A binder to this site on a polyketide cyclase from Oxalobacteraceae had to reconcile several kinds of chemistry. Aromatic rings, methionines and prolines offered nonpolar surface, but they lay beside charged side chains and backbone groups that are costly to strip of water without a polar partner.

Target sequence: MSDTTTLKETATAFLRLTAGGQVDDAFARYAAPGFRHHNPYFAADVATLRAAMKENAVRFPHMVYEVQRAIAEGPLVAVHARAVMEEGGMELATVHILRFEEGRIAEMWDIAQAAPVPMANRDGMF

Starting minibinder, 65 residues: DAIEIIYRNIQYLERQLEKMEKRLEEAEEGGESDAAIMVILYFINILQSQLQQFEQIYAMLLRNQ

Predicted complex (target, then binder):
């Protein structure tokens, strides 16, 4: 189960679960042992990242996470998404890049861009 | 007008930062976890970085008037 369609489905399922606060379920189902992350604002240990994901869901229980597109090549999947943290609050364009080993997520990078308000580009971010 | 768009973004970011800084203060006074504090700081950093960029653009545009 390592074709690009399956990897894209796994990547989006993982990200939807973590955004919704089901962090332990997401990691149990989809993460490889030795999962590594590259968010520069959190310590490298996965426990710190998982705690931050859980706290984010507690703080923003109505966060909108909408996948816009996913692109796969070999063991890599990039997921482009819209995140709205709360009503009237920050809107982000996010990209998560996930590297798979044996059908499970072994490594994650992330990039986020906050929407300017007002936005000069009438076509938006998506 | 580009200068107006940039100025309005600066005003927006300052308001969002004020909100998030209040949340940080409340979390610290409430004894919230290190993870909770770090999530707030993460969003403050995004807003501060964006504000710095718009302030640099704004200063550049004013020099060219």

The binder met the target through two helices and their connecting loop. All structures and shifts in binding described here were computed, and none was checked by experiment. Each trial mutated the best design so far, the incumbent, and was compared with it.

## Trial 1: positions 23, 36, 43 and 50

Lysine in place of Arg23, asparagine in place of Ala36, glutamate in place of Phe43 and tyrosine in place of Gln50 were strongly disfavored by the calculation. The original residues had engaged, respectively, the target's Glu86, Glu55, a nonpolar patch (Phe60, Met85, Met90) and the Ala114 backbone. The mutant could not be placed reliably. A carboxylate facing the patch was plausibly costly, but its effect was not isolated.

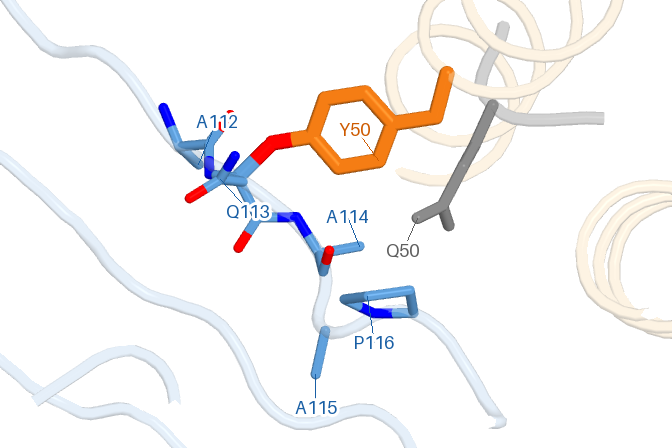
Tyrosine (orange) in place of binder Gln50 (gray), with target Ala112 to Pro116 (blue). Here and below, any dashes link polar atoms that lie close in one sampled model; the text goes by what most predictions agree on, which may be fewer bonds.

## Trial 2: position 23

Tyrosine in place of Arg23 increased predicted affinity and was carried forward. On the first helix, arginine had formed a salt bridge with target Glu86. Tyrosine hydrogen-bonded to that glutamate and lay against both it and target Arg59, suggesting that a ring with a polar tip suited this spot better than a charge.

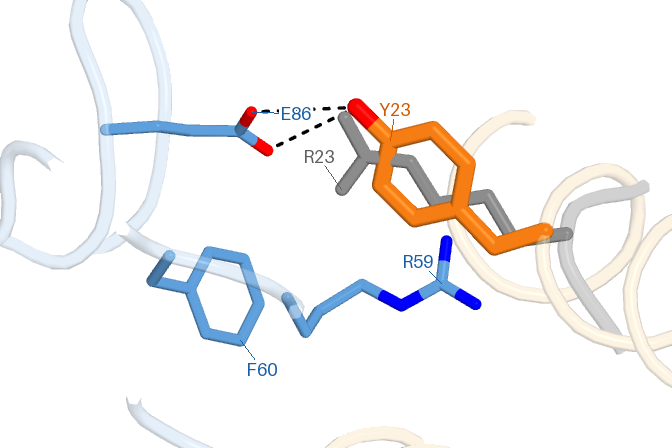
Tyrosine in place of binder Arg23, with target Arg59, Phe60 and Glu86.

## Trial 3: position 43

With glycine in place of Phe43, the design ranked far lower. The ring had covered target Phe60, Met85 and Met90, and without it no dependable binding mode emerged. Glycine probably sacrificed hydrophobic burial and may also have loosened the second helix.

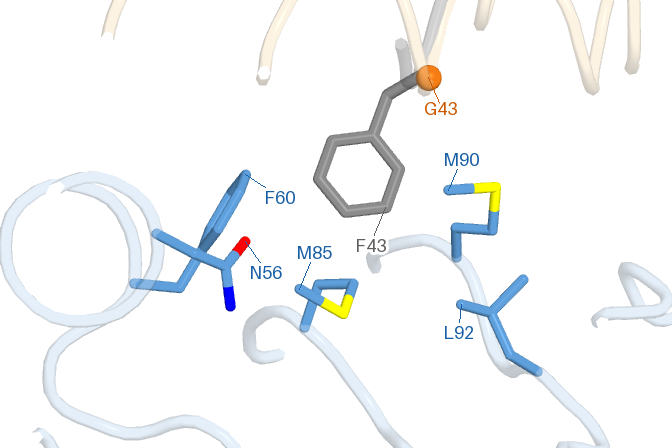
Glycine in place of binder Phe43, with target Phe60, Met85 and Met90.

## Trial 4: position 23

Tryptophan in place of Tyr23 was predicted to be deleterious. The indole kept contact with target Arg59 and reached Phe60, but target Glu86 lost both the tyrosine hydrogen bond and its salt bridge with binder Lys19. Extra aromatic surface apparently did not repay those losses.

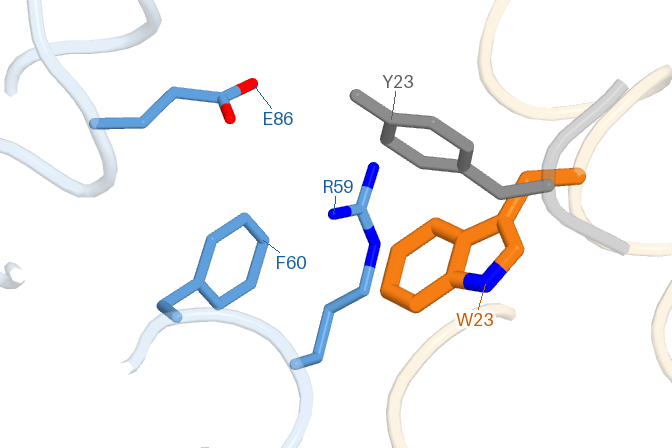
Tryptophan in place of binder Tyr23, with target Arg59, Phe60 and Glu86.

## Trial 5: positions 19, 23, 27 and 45

Asparagine in place of Lys19, lysine in place of Tyr23, tyrosine in place of Ala27 and methionine in place of Asn45 sharply decreased predicted affinity. Positions 19 and 23 both released target Glu86, and binder Glu32 lost its salt bridge with target Arg59. Contacts at 27 and 45 changed little, so the polar losses seemed the likelier cause.

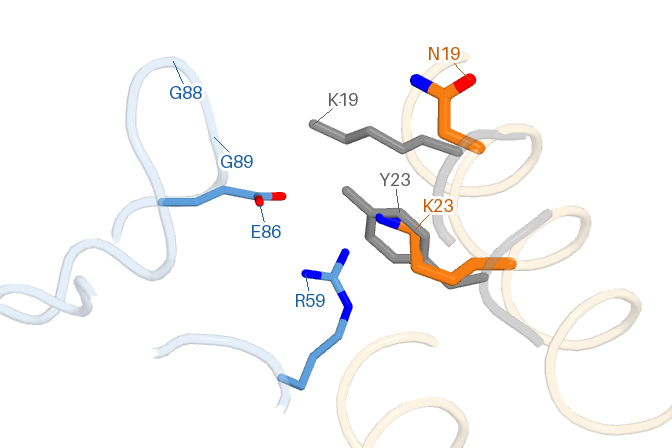
Lysine and asparagine in place of binder Tyr23 and Lys19, with target Arg59 and Glu86.

## Trial 6: position 20

Arginine in place of Met20 made binding much less likely, by the model. Methionine had only grazed target Phe60. Arginine gained a salt bridge with target Glu86, but binder Tyr23 no longer rested against that residue. The new charge may have disturbed an existing arrangement while sitting too near nonpolar surface.

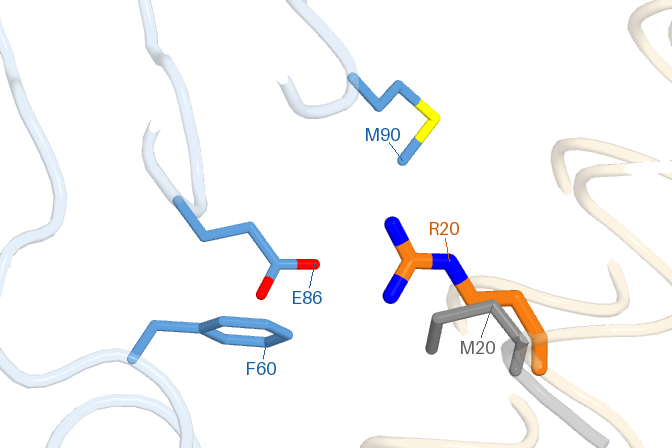
Arginine in place of binder Met20, with target Phe60, Glu86 and Met90.

## Trial 7: position 12

Tryptophan in place of Tyr12 was predicted to be beneficial and entered the incumbent. This first-helix position retained its contact with target Val117 and added Gly89. The larger ring presumably helped by spanning the two target loops bearing those residues.

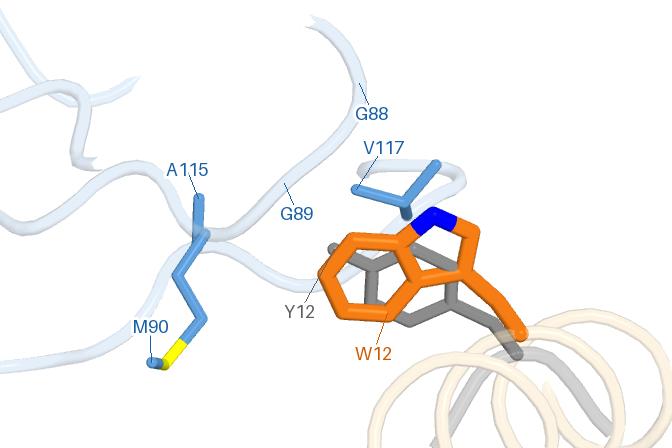
Tryptophan in place of binder Tyr12, with target Gly89 and Val117.

## Trial 8: positions 38 and 43

Proline in place of Met38, together with leucine in place of Phe43, ranked far lower. Proline still met target Phe42, but leucine lost target Met85, and binder Glu32 parted from target Arg59. New contacts from binder Val39 and Ile46 did not compensate. Both poorer coverage of the patch and proline's disruption of helical hydrogen bonding could have contributed.

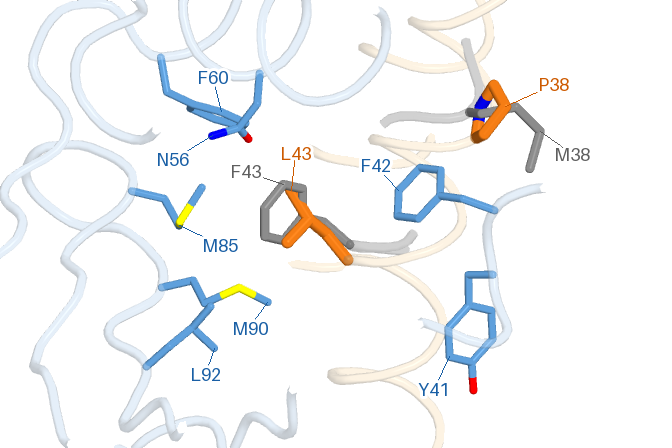
Leucine and proline in place of binder Phe43 and Met38, with target Phe42, Phe60 and Met85.

## Trial 9: position 36

Tyrosine in place of Ala36 was disfavored by the calculation. Alanine, early in the second helix, had sat against target Glu55. Tyrosine also reached target Arg59, which gained a hydrogen bond with binder Tyr23 but lost its salt bridge with binder Glu32. The bulky ring may have displaced the more useful interaction.

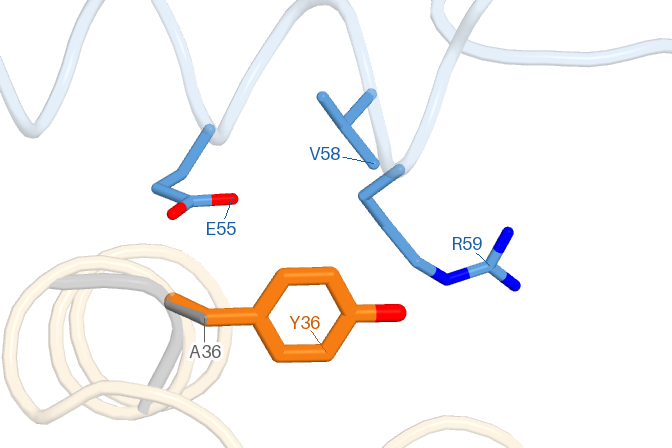
Tyrosine in place of binder Ala36, with target Glu55 and Arg59.

## Trial 10: positions 5, 6, 13 and 43

Leucine in place of Ile5, threonine in place of Ile6, phenylalanine in place of Leu13 and tyrosine in place of Phe43 ranked higher, and all were retained. Tyr43 preserved coverage of the nonpolar patch and added a hydrogen bond to target Asn56. Leu5 settled against target Pro118 and Ala120, and Phe13 against target Pro116, where their predecessors had made little or no contact. Position 6 stayed off the interface, and binder Asn9 lost its packing. No single mutation could be credited.

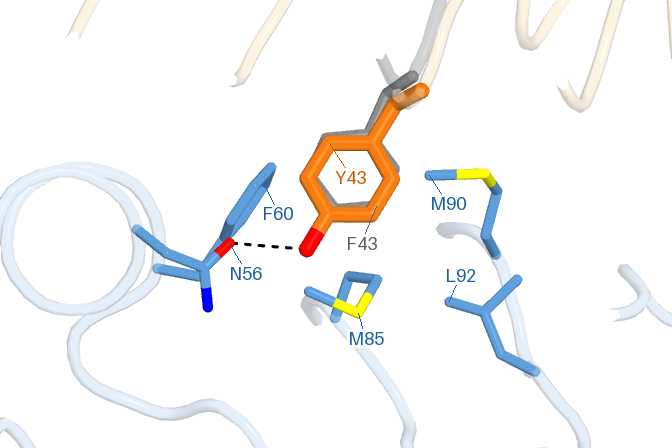
Tyrosine in place of binder Phe43, with target Asn56, Phe60, Met85 and Met90.

## Trial 11: positions 20 and 50

Tyrosine in place of Met20 and glutamate in place of Gln50 increased predicted affinity, giving a new incumbent. Tyrosine lay against target Phe60 and Met90, as methionine by then had, while glutamate gave up a hydrogen bond to the target's Ala114 backbone. Binder Gln16 and Tyr23 also lost some packing. The contacts did not explain the gain.

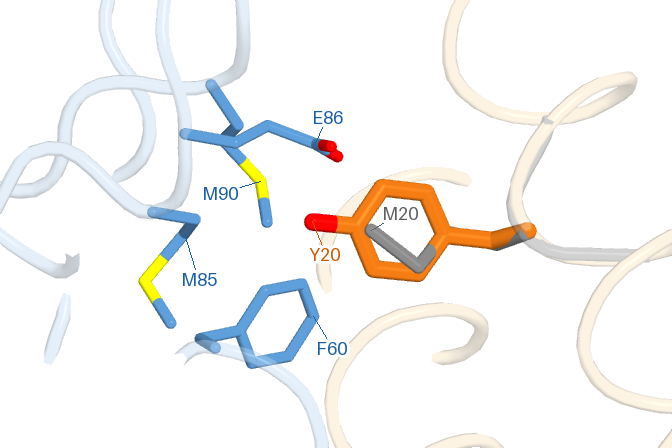
Tyrosine in place of binder Met20, with target Phe60 and Met90.

## Trial 12: position 42

Aspartate in place of Tyr42 was predicted to be deleterious. Both side chains contacted target Tyr41 and Phe42 from the second helix. With the partners unchanged, the penalty probably reflected setting a small, strongly hydrated carboxylate against aromatic rings.

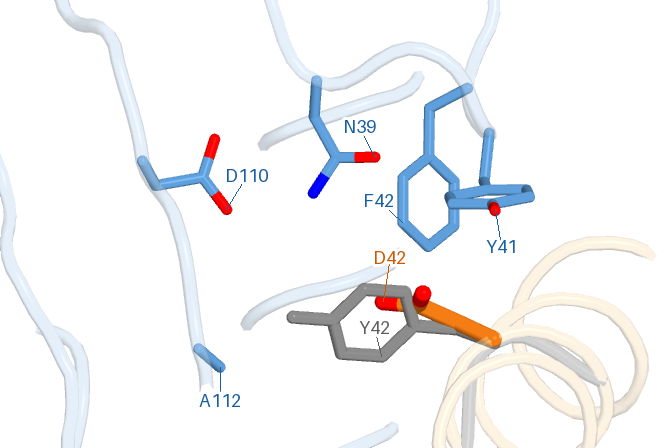
Aspartate in place of binder Tyr42, with target Tyr41, Phe42 and Asp110.

## Trial 13: positions 12, 43, 48 and 62

Tyrosine in place of Trp12, leucine in place of Tyr43, glutamate in place of Gln48 and isoleucine in place of Leu62 made binding less likely, by the model. Position 12 lost target Gly89, and position 43 lost target Met85 and the Asn56 hydrogen bond. These were the likelier causes, since positions 48 and 62 had no persistent target contact before or after.

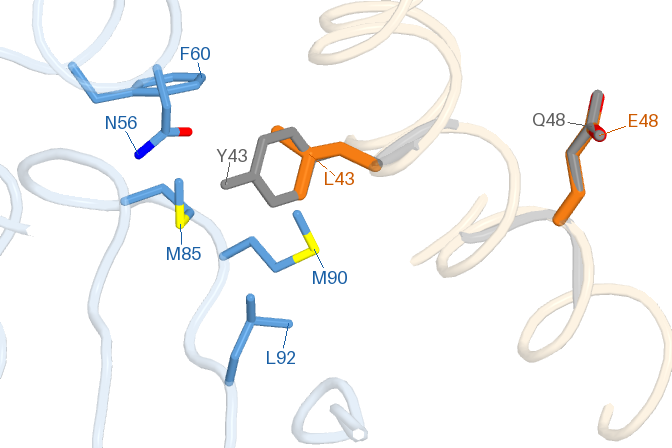
Leucine and glutamate in place of binder Tyr43 and Gln48, with target Asn56, Phe60 and Met85.

## Trial 14: position 9

Glycine in place of Asn9 was predicted to be neutral and was not adopted. Hydrogen bonds to the target backbone at Val117 and Pro118 disappeared. In possible compensation, binder Trp12 gained a hydrogen bond to the target's Ala115 backbone and contact with Pro116, while binder Phe13 reached target Ala115.

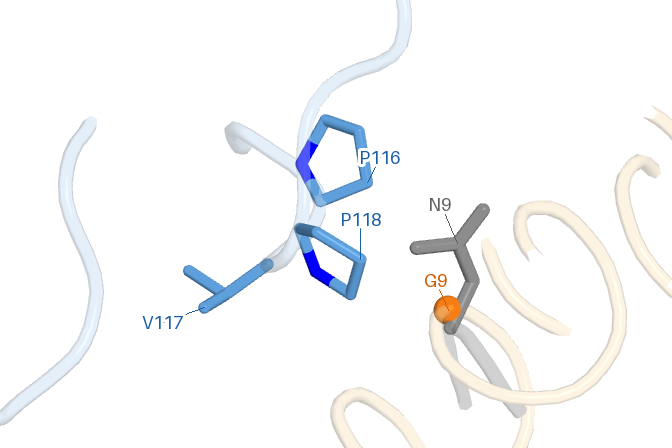
Glycine in place of binder Asn9, with target Pro116, Val117 and Pro118.

## Trial 15: positions 5, 20, 42 and 46

Alanine in place of Leu5, methionine in place of Tyr20, tryptophan in place of Tyr42 and tyrosine in place of Ile46 were strongly disfavored by the calculation. Tyr46 formed new hydrogen bonds to the target backbone at Ala112 and Ala114, and Trp42 kept the same aromatic partners. However, position 5 largely withdrew from target Pro118 and Ala120, position 20 from target Met90, and binder Asn45 from target Tyr41. Those losses may have outweighed the gains.

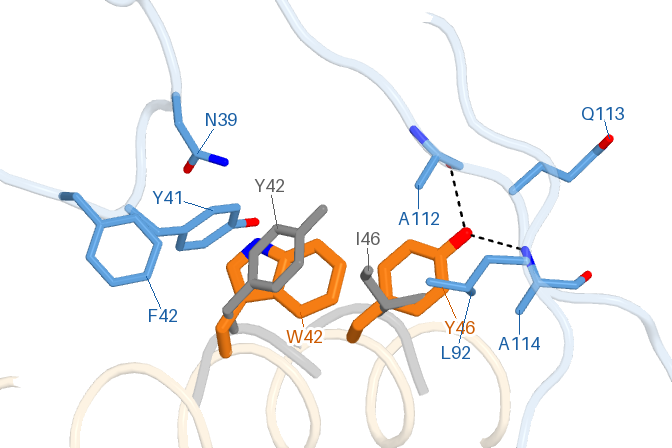
Tryptophan and tyrosine in place of binder Tyr42 and Ile46, with target Tyr41, Phe42, Ala112 and Ala114.

## Trial 16: position 5

Isoleucine in place of Leu5 left predicted affinity about the same, and the incumbent stood. Isoleucine merely brushed target Pro118 and lost Ala120, suggesting that leucine's closer fit contributed little by itself.

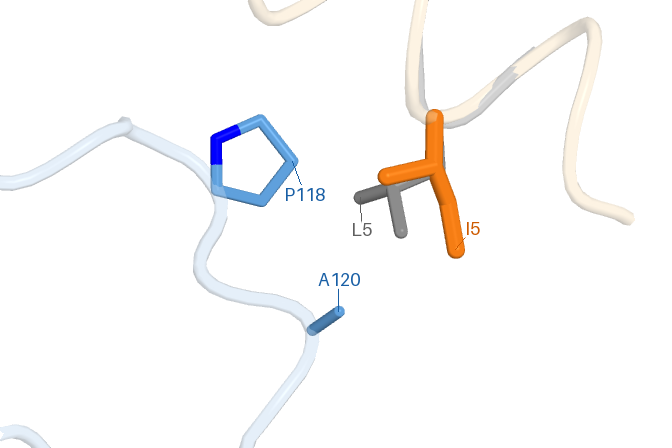
Isoleucine in place of binder Leu5, with target Pro118 and Ala120.

## The resulting design

The best design arose in trial 11 and ranked far higher than the start. It carried the mutations to Leu5, Thr6, Trp12, Phe13, Tyr20, Tyr23, Tyr43 and Glu50.

Final sequence: DAIELTYRNIQWFERQLEKYEKYLEEAEEGGESDAAIMVILYYINILQSELQQFEQIYAMLLRNQ

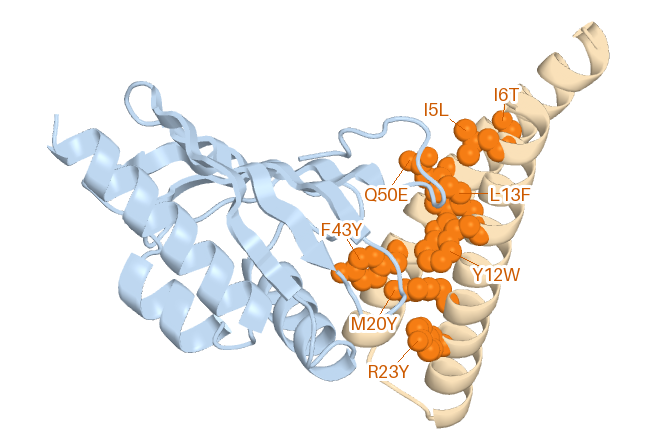
The final complex, with the target pale blue, the binder pale orange and side chains differing from the start as orange spheres.

The predictions favored an aromatic interface with polar partners at its edges. Binder position 43 called for tyrosine or phenylalanine over target Phe60, Met85 and Met90, with tyrosine also reaching Asn56, and position 20 for an uncharged side chain on the same patch. Tryptophan was preferred at 12, between target Gly89 and Val117, and tyrosine at both 23, beside target Glu86, and 42, against target Tyr41 and Phe42. Nonpolar residues at 5 and 13 lined the target's proline-rich loop, although their individual value was unproven.

The calculation also tended to favor keeping binder Lys19 paired with target Glu86 and binder Glu32 with target Arg59, with a small residue at 36. It disfavored arginine at 20, tryptophan at 23, aspartate at 42 and every design lacking a ring at 43. A new salt bridge or hydrogen bond was no assurance of higher predicted affinity when existing contacts were lost alongside it.